Q: The target is an E2 ubiquitin-conjugating enzyme from Cacopsylla melanoneura, possibly just one domain of it: MITPQTSSLQEDTAWRHFRLHKEYNDIKLDPPDGIQAQPLDTERCHWMATIAGPVASPYEGGVFYLYIRIPFSYPMHPPKVKFITRIFHPNVSRHGDVGIDCIQHNWSLALTLNKVLISVQSLLTDPYCLVCMEPSVGELYVNNR

The starting design is a 63-residue minibinder: MKEDELVIDNDENGMVLKLNGKEVLRSADKKDFPKVIEKFKEILEAEDISPELREFLKEMLGQ

The predicted pose of the binder on its target:
């Protein structure tokens, strides 16, 4: 009995794909400063991104590669974000895992891949984790106007 | 005990991909996504990587 379940699964992934297609177009038309991202597959479940090291930070001049995995339930659940470029940072594990509350337990449907990447970029500027917990409303509003 | 590490770095000459500290890809374009993805596929086909790195590359490439 595969057909009904396969159809239901395909419909669920189709609306995630539609949402991510829109987000990809938005990133192409108006990328955040110092950020690039593109999908690695046709389902847009796996992305690679780059973040330029912020000016006046210890990371200035660097280009930092990230892998982003989009869960089946996106946007109901956050993406997973991992650095592929080696970085010494108190909120990044030895394996590149990023410890940001906005993609752990403060996720909301209003957040997008753009906003997640901006939050990671902000973390490079200010390693204090509380900045991530505050940006979901106020700072995201300021950054987007 | 063998642990594999795959790292993308950059220097004055552009982007460099290192497997266990050894350069396996270089591009003058610091943001050469296509070359990085192609090299990841080639590395995944190599038999000489740890199960952890193999799983990571499979997930990233949607395999």
């Amino acid at each position: 009995m595969i057909t009904p379940q396969t159809s239901s699964l395909q419909e669920d992934t189709a609306w995630r794909h539609f949402r991510l297609h829109k987000e990809y177009n938005d990133i192409k038309l108006d990328p955040p400063d110092g950020i690039q991202a593109q999908p690695l597959d046709t389902e847009r479940c796996h992305w690679m991104a780059t973040i330029a090291g912020p000016v006046a930070s210890p990371y200035e001049g660097g280009v930092f590669y990230l892998y982003i995995r989009i869960p089946f339930s996106y946007p109901m659940h956050p993406p997973k974000v991992k650095f592929i470029t080696r970085i010494f940072h108190p909120n990044v594990s030895r394996h590149g895992d990023v410890g940001i509350d906005c993609i752990q337990h403060n996720w909301s449907l209003a957040l997008t891949l753009n906003k997640v990447l901006i939050s990671v970029q902000s973390l490079l500027t200010d390693p204090y984790c509380l900045v991530c917990m505050e940006p979901s409303v106020g700072e995201l509003y300021v950054n987007n106007r | 005990m063998k642990e594999d590490e795959l790292v993308i770095d950059n220097d004055e000459n552009g982007m460099v991909l290192k497997l266990n500290g050894k350069e396996v890809l270089r591009s003058a374009d610091k943001k050469d996504f296509p070359k990085v993805i192609e090299k990841f596929k080639e590395i995944l086909e190599a038999e000489d990587i740890s199960p952890e790195l193999r799983e990571f590359l499979k997930e990233m490439l949607g395999q």

How does it sit on the target?

A: Every structure here is computed rather than measured, and every effect reflects how a prediction model rates the interface.

The binder's first strand runs alongside the target's I84 to R86 loop, with binder I8 making backbone hydrogen bonds. Its first helix lays F33, V36, I37 and F40 on the target's sheet around M48. Its second helix brings F56 and M60 against target Y67. Binder E3, E5 and E59 form salt bridges with target R94, R86 and R69, respectively.

Q: What does I8→M, in the binder's first strand, do?

A: It ranks about level with the starting design, which remains the current lead. Methionine keeps the contact with target Y65, but its other packing shifts from I84 to T85, and the backbone pairing moves from I84 to R86. Binder V36 also replaces M15 against target Y65. The site seems to accommodate another hydrophobic shape.

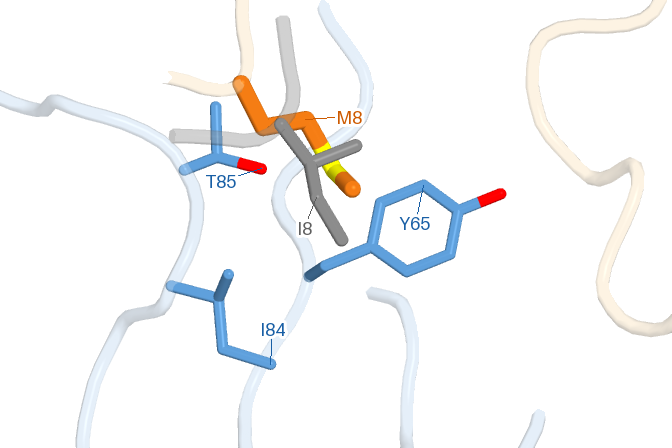
I8→M is shown with the old side chain in gray, the new one in orange, and target Y65, I84 and T85 in blue. Only one of the repeated predictions is pictured each time, with dashes for its possible hydrogen bonds; the text follows the consensus of the predictions, so the two can differ.

Q: And I8→N at the same position?

A: That scores below the current lead. Isoleucine rests against target Y65 and I84, whereas the asparagine variant cannot be placed reliably. Since methionine is tolerated, the likely problem is a small polar amide where nonpolar bulk is needed.

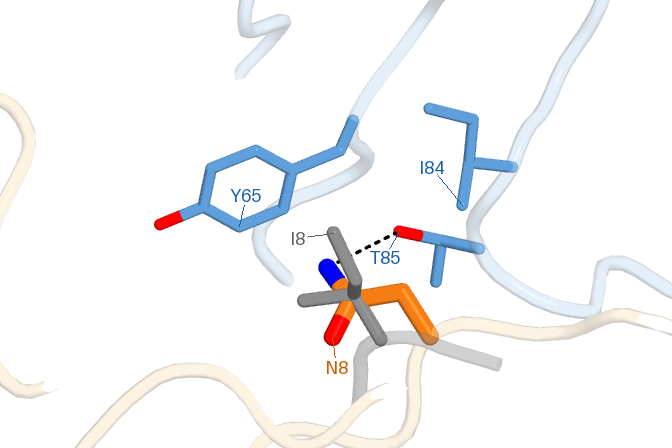
I8→N is shown beside target Y65, I84 and T85.

Q: How does D9→N, one residue along the strand, fare?

A: It ranks worse. Aspartate only grazes target T85, and the variant's position is uncertain, so the contacts do not explain the result. Asparagine has nearly the same shape, which suggests that negative charge matters here, perhaps because target R86 is nearby.

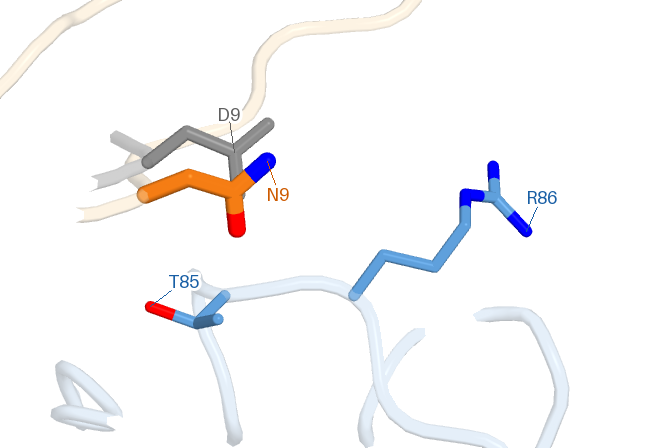
D9→N appears with target T85 and R86.

Q: What about E59→S in the binder's second helix?

A: The substitution is predicted to be harmful. Glutamate lies against target R69, forms a salt bridge with it, and has a backbone hydrogen bond with target H46. No dependable arrangement emerges for serine, which is uncharged and probably too short to engage the arginine.

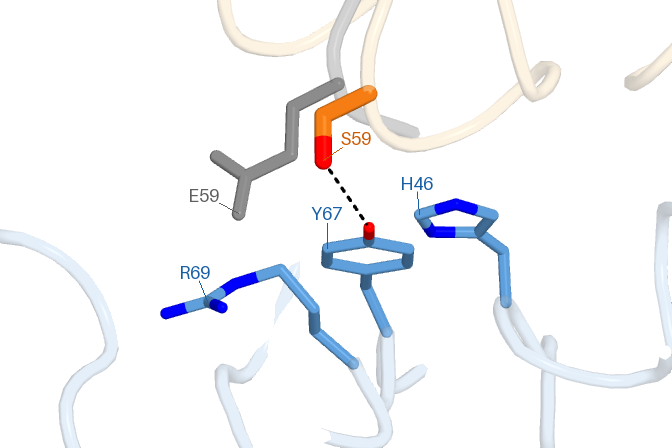
E59→S is drawn with target H46, Y67 and R69.

Q: What happens next door, with M60→N?

A: The design is less likely to bind, by the model. Methionine nestles against target L40 and Y67, an aliphatic and an aromatic side chain. The variant's placement is unclear, but a short polar group would plausibly cover that surface poorly.

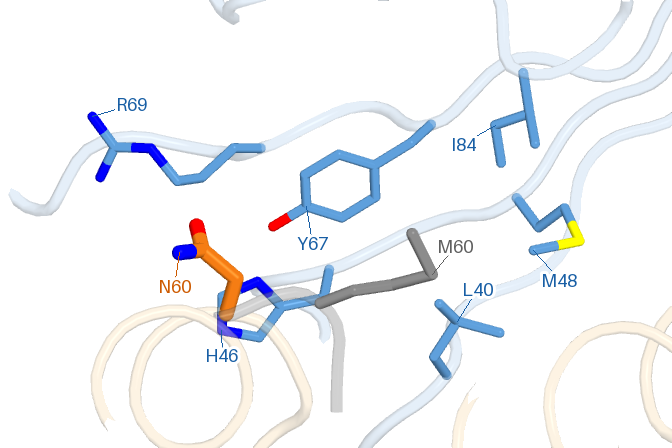
M60→N is overlaid on the earlier design's pose, among target residues including L40, M48 and Y67.

Q: Back on the first strand, how does D9→S compare?

A: It scores below the current lead. There is only a faint contact with target T85 to lose, and no trustworthy pose to inspect. Serine and asparagine differ in size but both remove the charge, which strengthens the electrostatic reading.

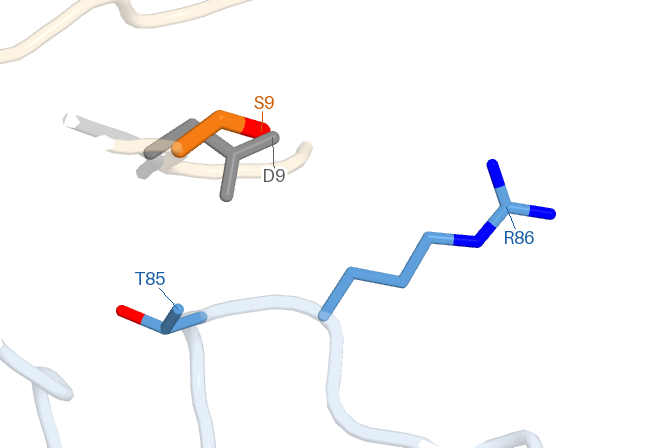
D9→S is shown near target T85 and R86.

Q: What is the effect of M60→Q in the second helix?

A: It is predicted to destabilize the complex. Glutamine is closer to methionine in length than asparagine is, yet it too leaves the docking uncertain. Target L40 and Y67 appear to need a nonpolar partner as well as reach.

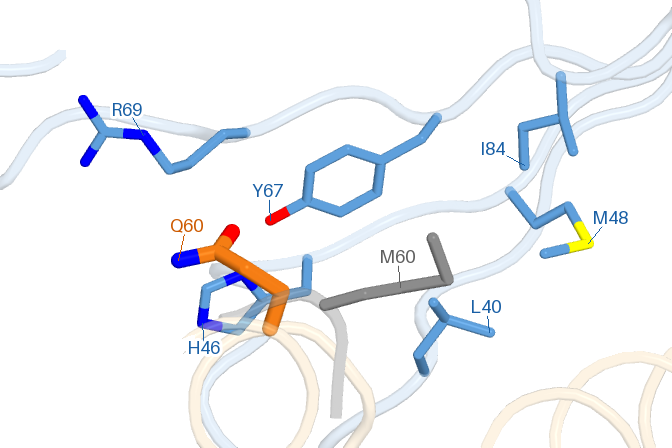
M60→Q is superimposed on the earlier design's pose, with target L40, M48 and Y67 among its neighbors.

Q: And V36→Y, in the binder's first helix?

A: This step ranks worse. Valine sits against target M48, which binder F33, I37 and F40 also touch. The model gives no firm placement for the variant, but a large tyrosine ring may crowd this already occupied patch.

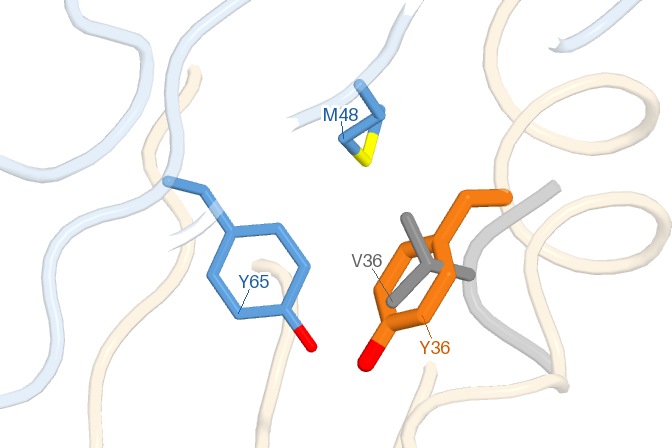
V36→Y appears beside target M48 and Y65.

Q: A turn further along that helix, what does F40→I do?

A: It is predicted to be harmless but brings no gain, so it is not kept. Phenylalanine touches target M48, while isoleucine has no consistent target partner. Binder I8 now reaches M48, which may compensate, though it loses its backbone pairing with target I84. Binder N10 also loses its hydrogen bond to target V63, and binder M15 leaves target Y65.

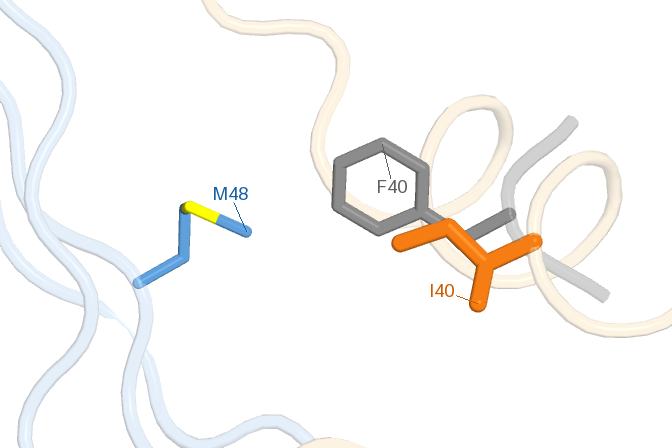
F40→I is drawn with target M48.

Q: How about K31→L, in the loop before that helix?

A: The ranking is essentially unchanged, and the current lead stays. Lysine lies against target Q36 and V63, while leucine touches Q36 and T50. Elsewhere, binder V7 loses contact with target R86. The positive charge at binder position 31 seems dispensable.

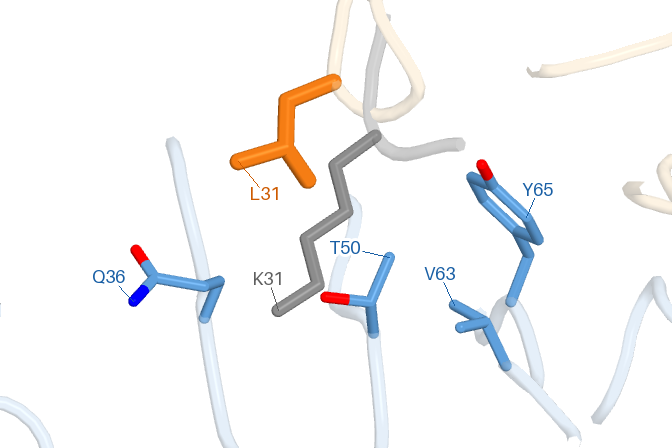
K31→L is shown with target Q36, T50, V63 and Y65.

Q: What comes of N10→I in the first strand?

A: By the model, binding becomes less likely. Asparagine touches target V63 and hydrogen bonds to its backbone, which an isoleucine side chain cannot do. The variant's pose is unresolved, and since F40→I loses that bond harmlessly, isoleucine's branched shape may also contribute.

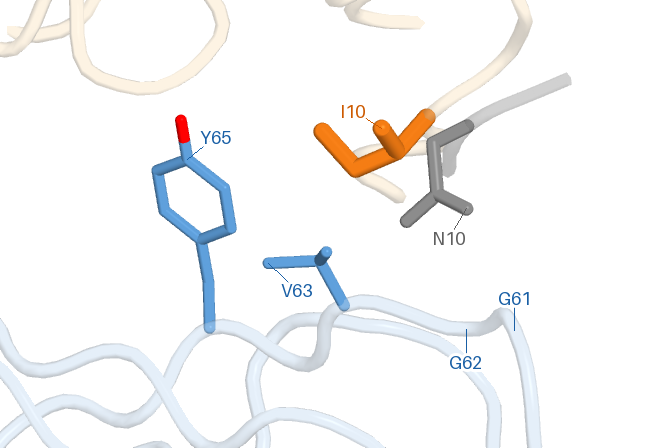
N10→I appears alongside target G61, G62, V63 and Y65.

Q: And L6→D, earlier in the same strand?

A: It ranks worse than the current lead. Leucine only brushes target I84 and the variant has no reliable placement, so the contacts say little. Aspartate is a poor strand former and might unsettle the binder's own fold.

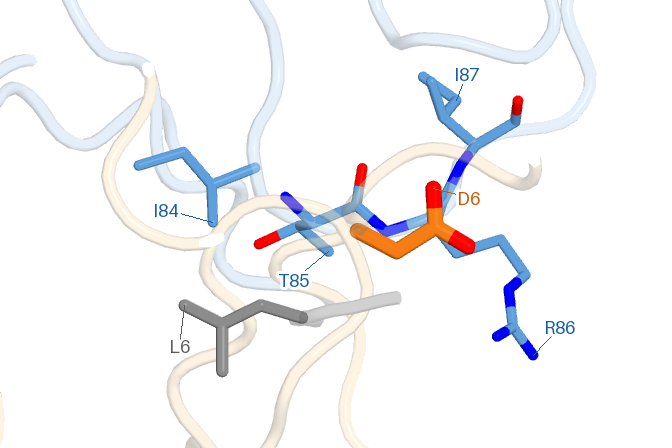
L6→D is laid onto the earlier design's pose, near target I84, T85, R86 and I87.

Q: What does E5→Y do in the loop leading into that strand?

A: It is predicted to be harmful. Glutamate forms a salt bridge with target R86. Tyrosine can in principle stack against arginine, but no convincing pose appears, and the lost charge pair is the probable cost.

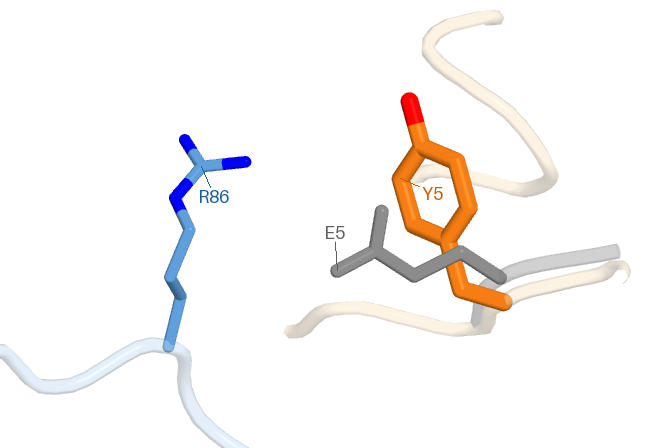
E5→Y is shown with target R86.

Q: How does E5→L fare there?

A: It also scores below the current lead, with its docking left in doubt. Neither an aromatic nor an aliphatic side chain stands in for glutamate, which points to the value of an acid facing target R86.

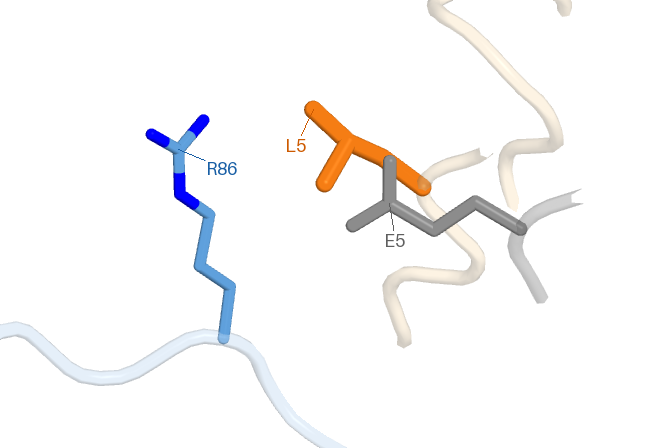
E5→L is drawn beside target R86.

Q: What about K31→R, in the loop before the first helix?

A: It scores above the current lead and takes its place. Like leucine, arginine keeps target Q36 and trades V63 for T50, but it also hydrogen bonds to T50. Because leucine makes the same trade without benefit, that polar bond is a plausible source of the gain.

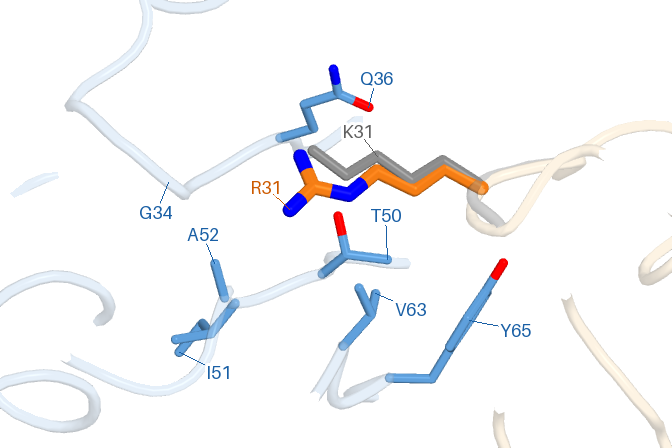
K31→R appears among target residues including Q36, T50 and V63.

Q: With R31 in place, what does E59→M do in the second helix?

A: It is predicted to destabilize the complex and is dropped. Methionine is long enough to lie along target R69 but cannot form glutamate's salt bridge, and the variant is not placed with any certainty. Together with serine, it suggests that the charge is what counts.

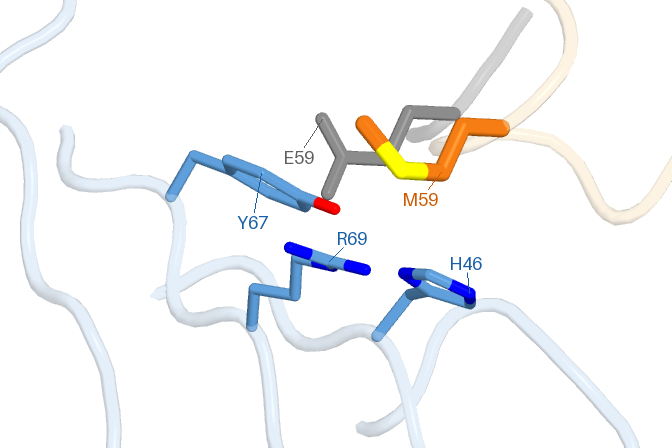
E59→M is shown near target H46, Y67 and R69.

Q: And F33→M in the first helix?

A: This substitution is predicted to be helpful and joins R31 in the current lead. Methionine keeps phenylalanine's contacts with target Q38, M48, A49, T50 and Y65, and adds Q36. Binder V36 now reaches target Y65 and binder F40 reaches target I84, although R31 stops packing against target T50. A flexible chain in place of a rigid ring may let the helix settle more closely.

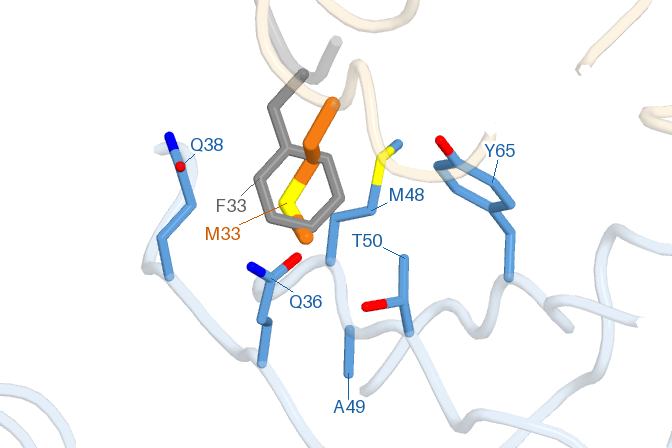
F33→M is drawn with target Q36, Q38, M48, A49, T50 and Y65.

Q: What happens with E12→K, in the loop after the first strand?

A: It ranks far better and becomes the current lead. Neither glutamate nor lysine touches the target consistently, so direct contacts do not explain so large an effect. Binder D9 does gain packing against target R86. Reversing a charge in this acidic stretch might ease internal repulsion and help position the strand.

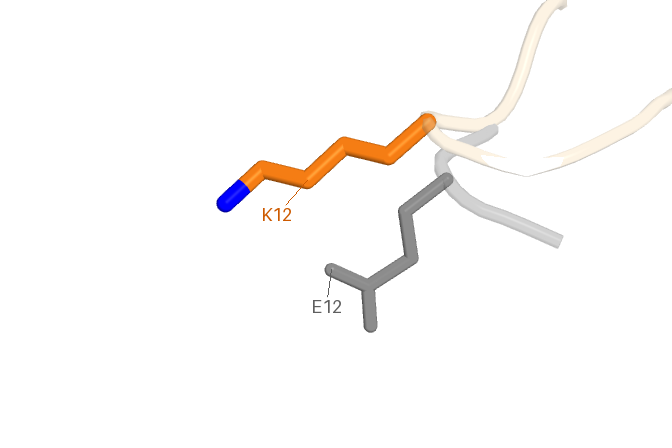
E12→K is shown with no target residue close enough to be drawn.

Q: Which design is best overall?

A: The one combining K31→R, F33→M and E12→K, which ranks far better than the start: MKEDELVIDNDKNGMVLKLNGKEVLRSADKRDMPKVIEKFKEILEAEDISPELREFLKEMLGQ

Its interface is predicted with confidence. Binder I8 pairs its backbone with both target I84 and R86, and binder D9 joins E5 in forming salt bridges to R86. Some contacts seen along the way do not persist. Binder R31 now rests on target V63 without the T50 hydrogen bond, and binder M33 no longer touches target Q36 or T50, so the explanations for those gains remain tentative.

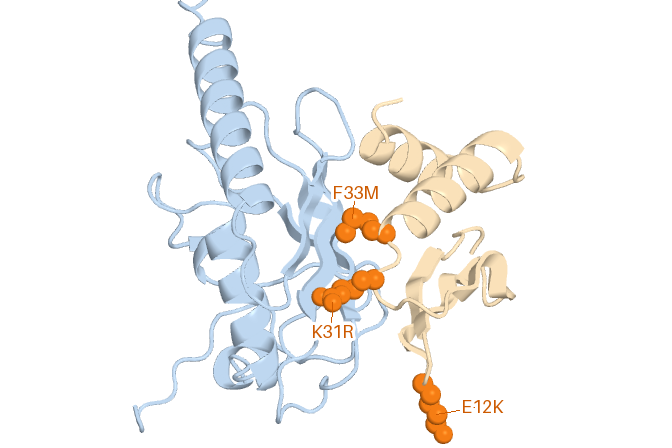
The final complex has the target in pale blue, the binder in pale orange, and the side chains that differ from the start as orange spheres.

Q: So what does this target want from a binder?

A: The predictions favor nonpolar cover for target L40, M48, Y65, Y67 and I84. On the binder, that means isoleucine or methionine at 8 in a strand that pairs with the target's backbone, methionine over phenylalanine at 33, compact valine at 36, and methionine at 60, supported by I37, F40 and F56.

Around that patch, they favor binder acids at 5 and 9 for target R86 and at 59 for target R69, plus asparagine at 10 for the backbone of target V63. Arginine does best of the residues tried at binder position 31, and lysine is strongly preferred to glutamate at 12, despite having no steady target partner.

They disfavor neutralizing the acids at 5, 9 and 59, putting polar amides at 8 or 60, and introducing tyrosine at 36, isoleucine at 10 or aspartate at 6.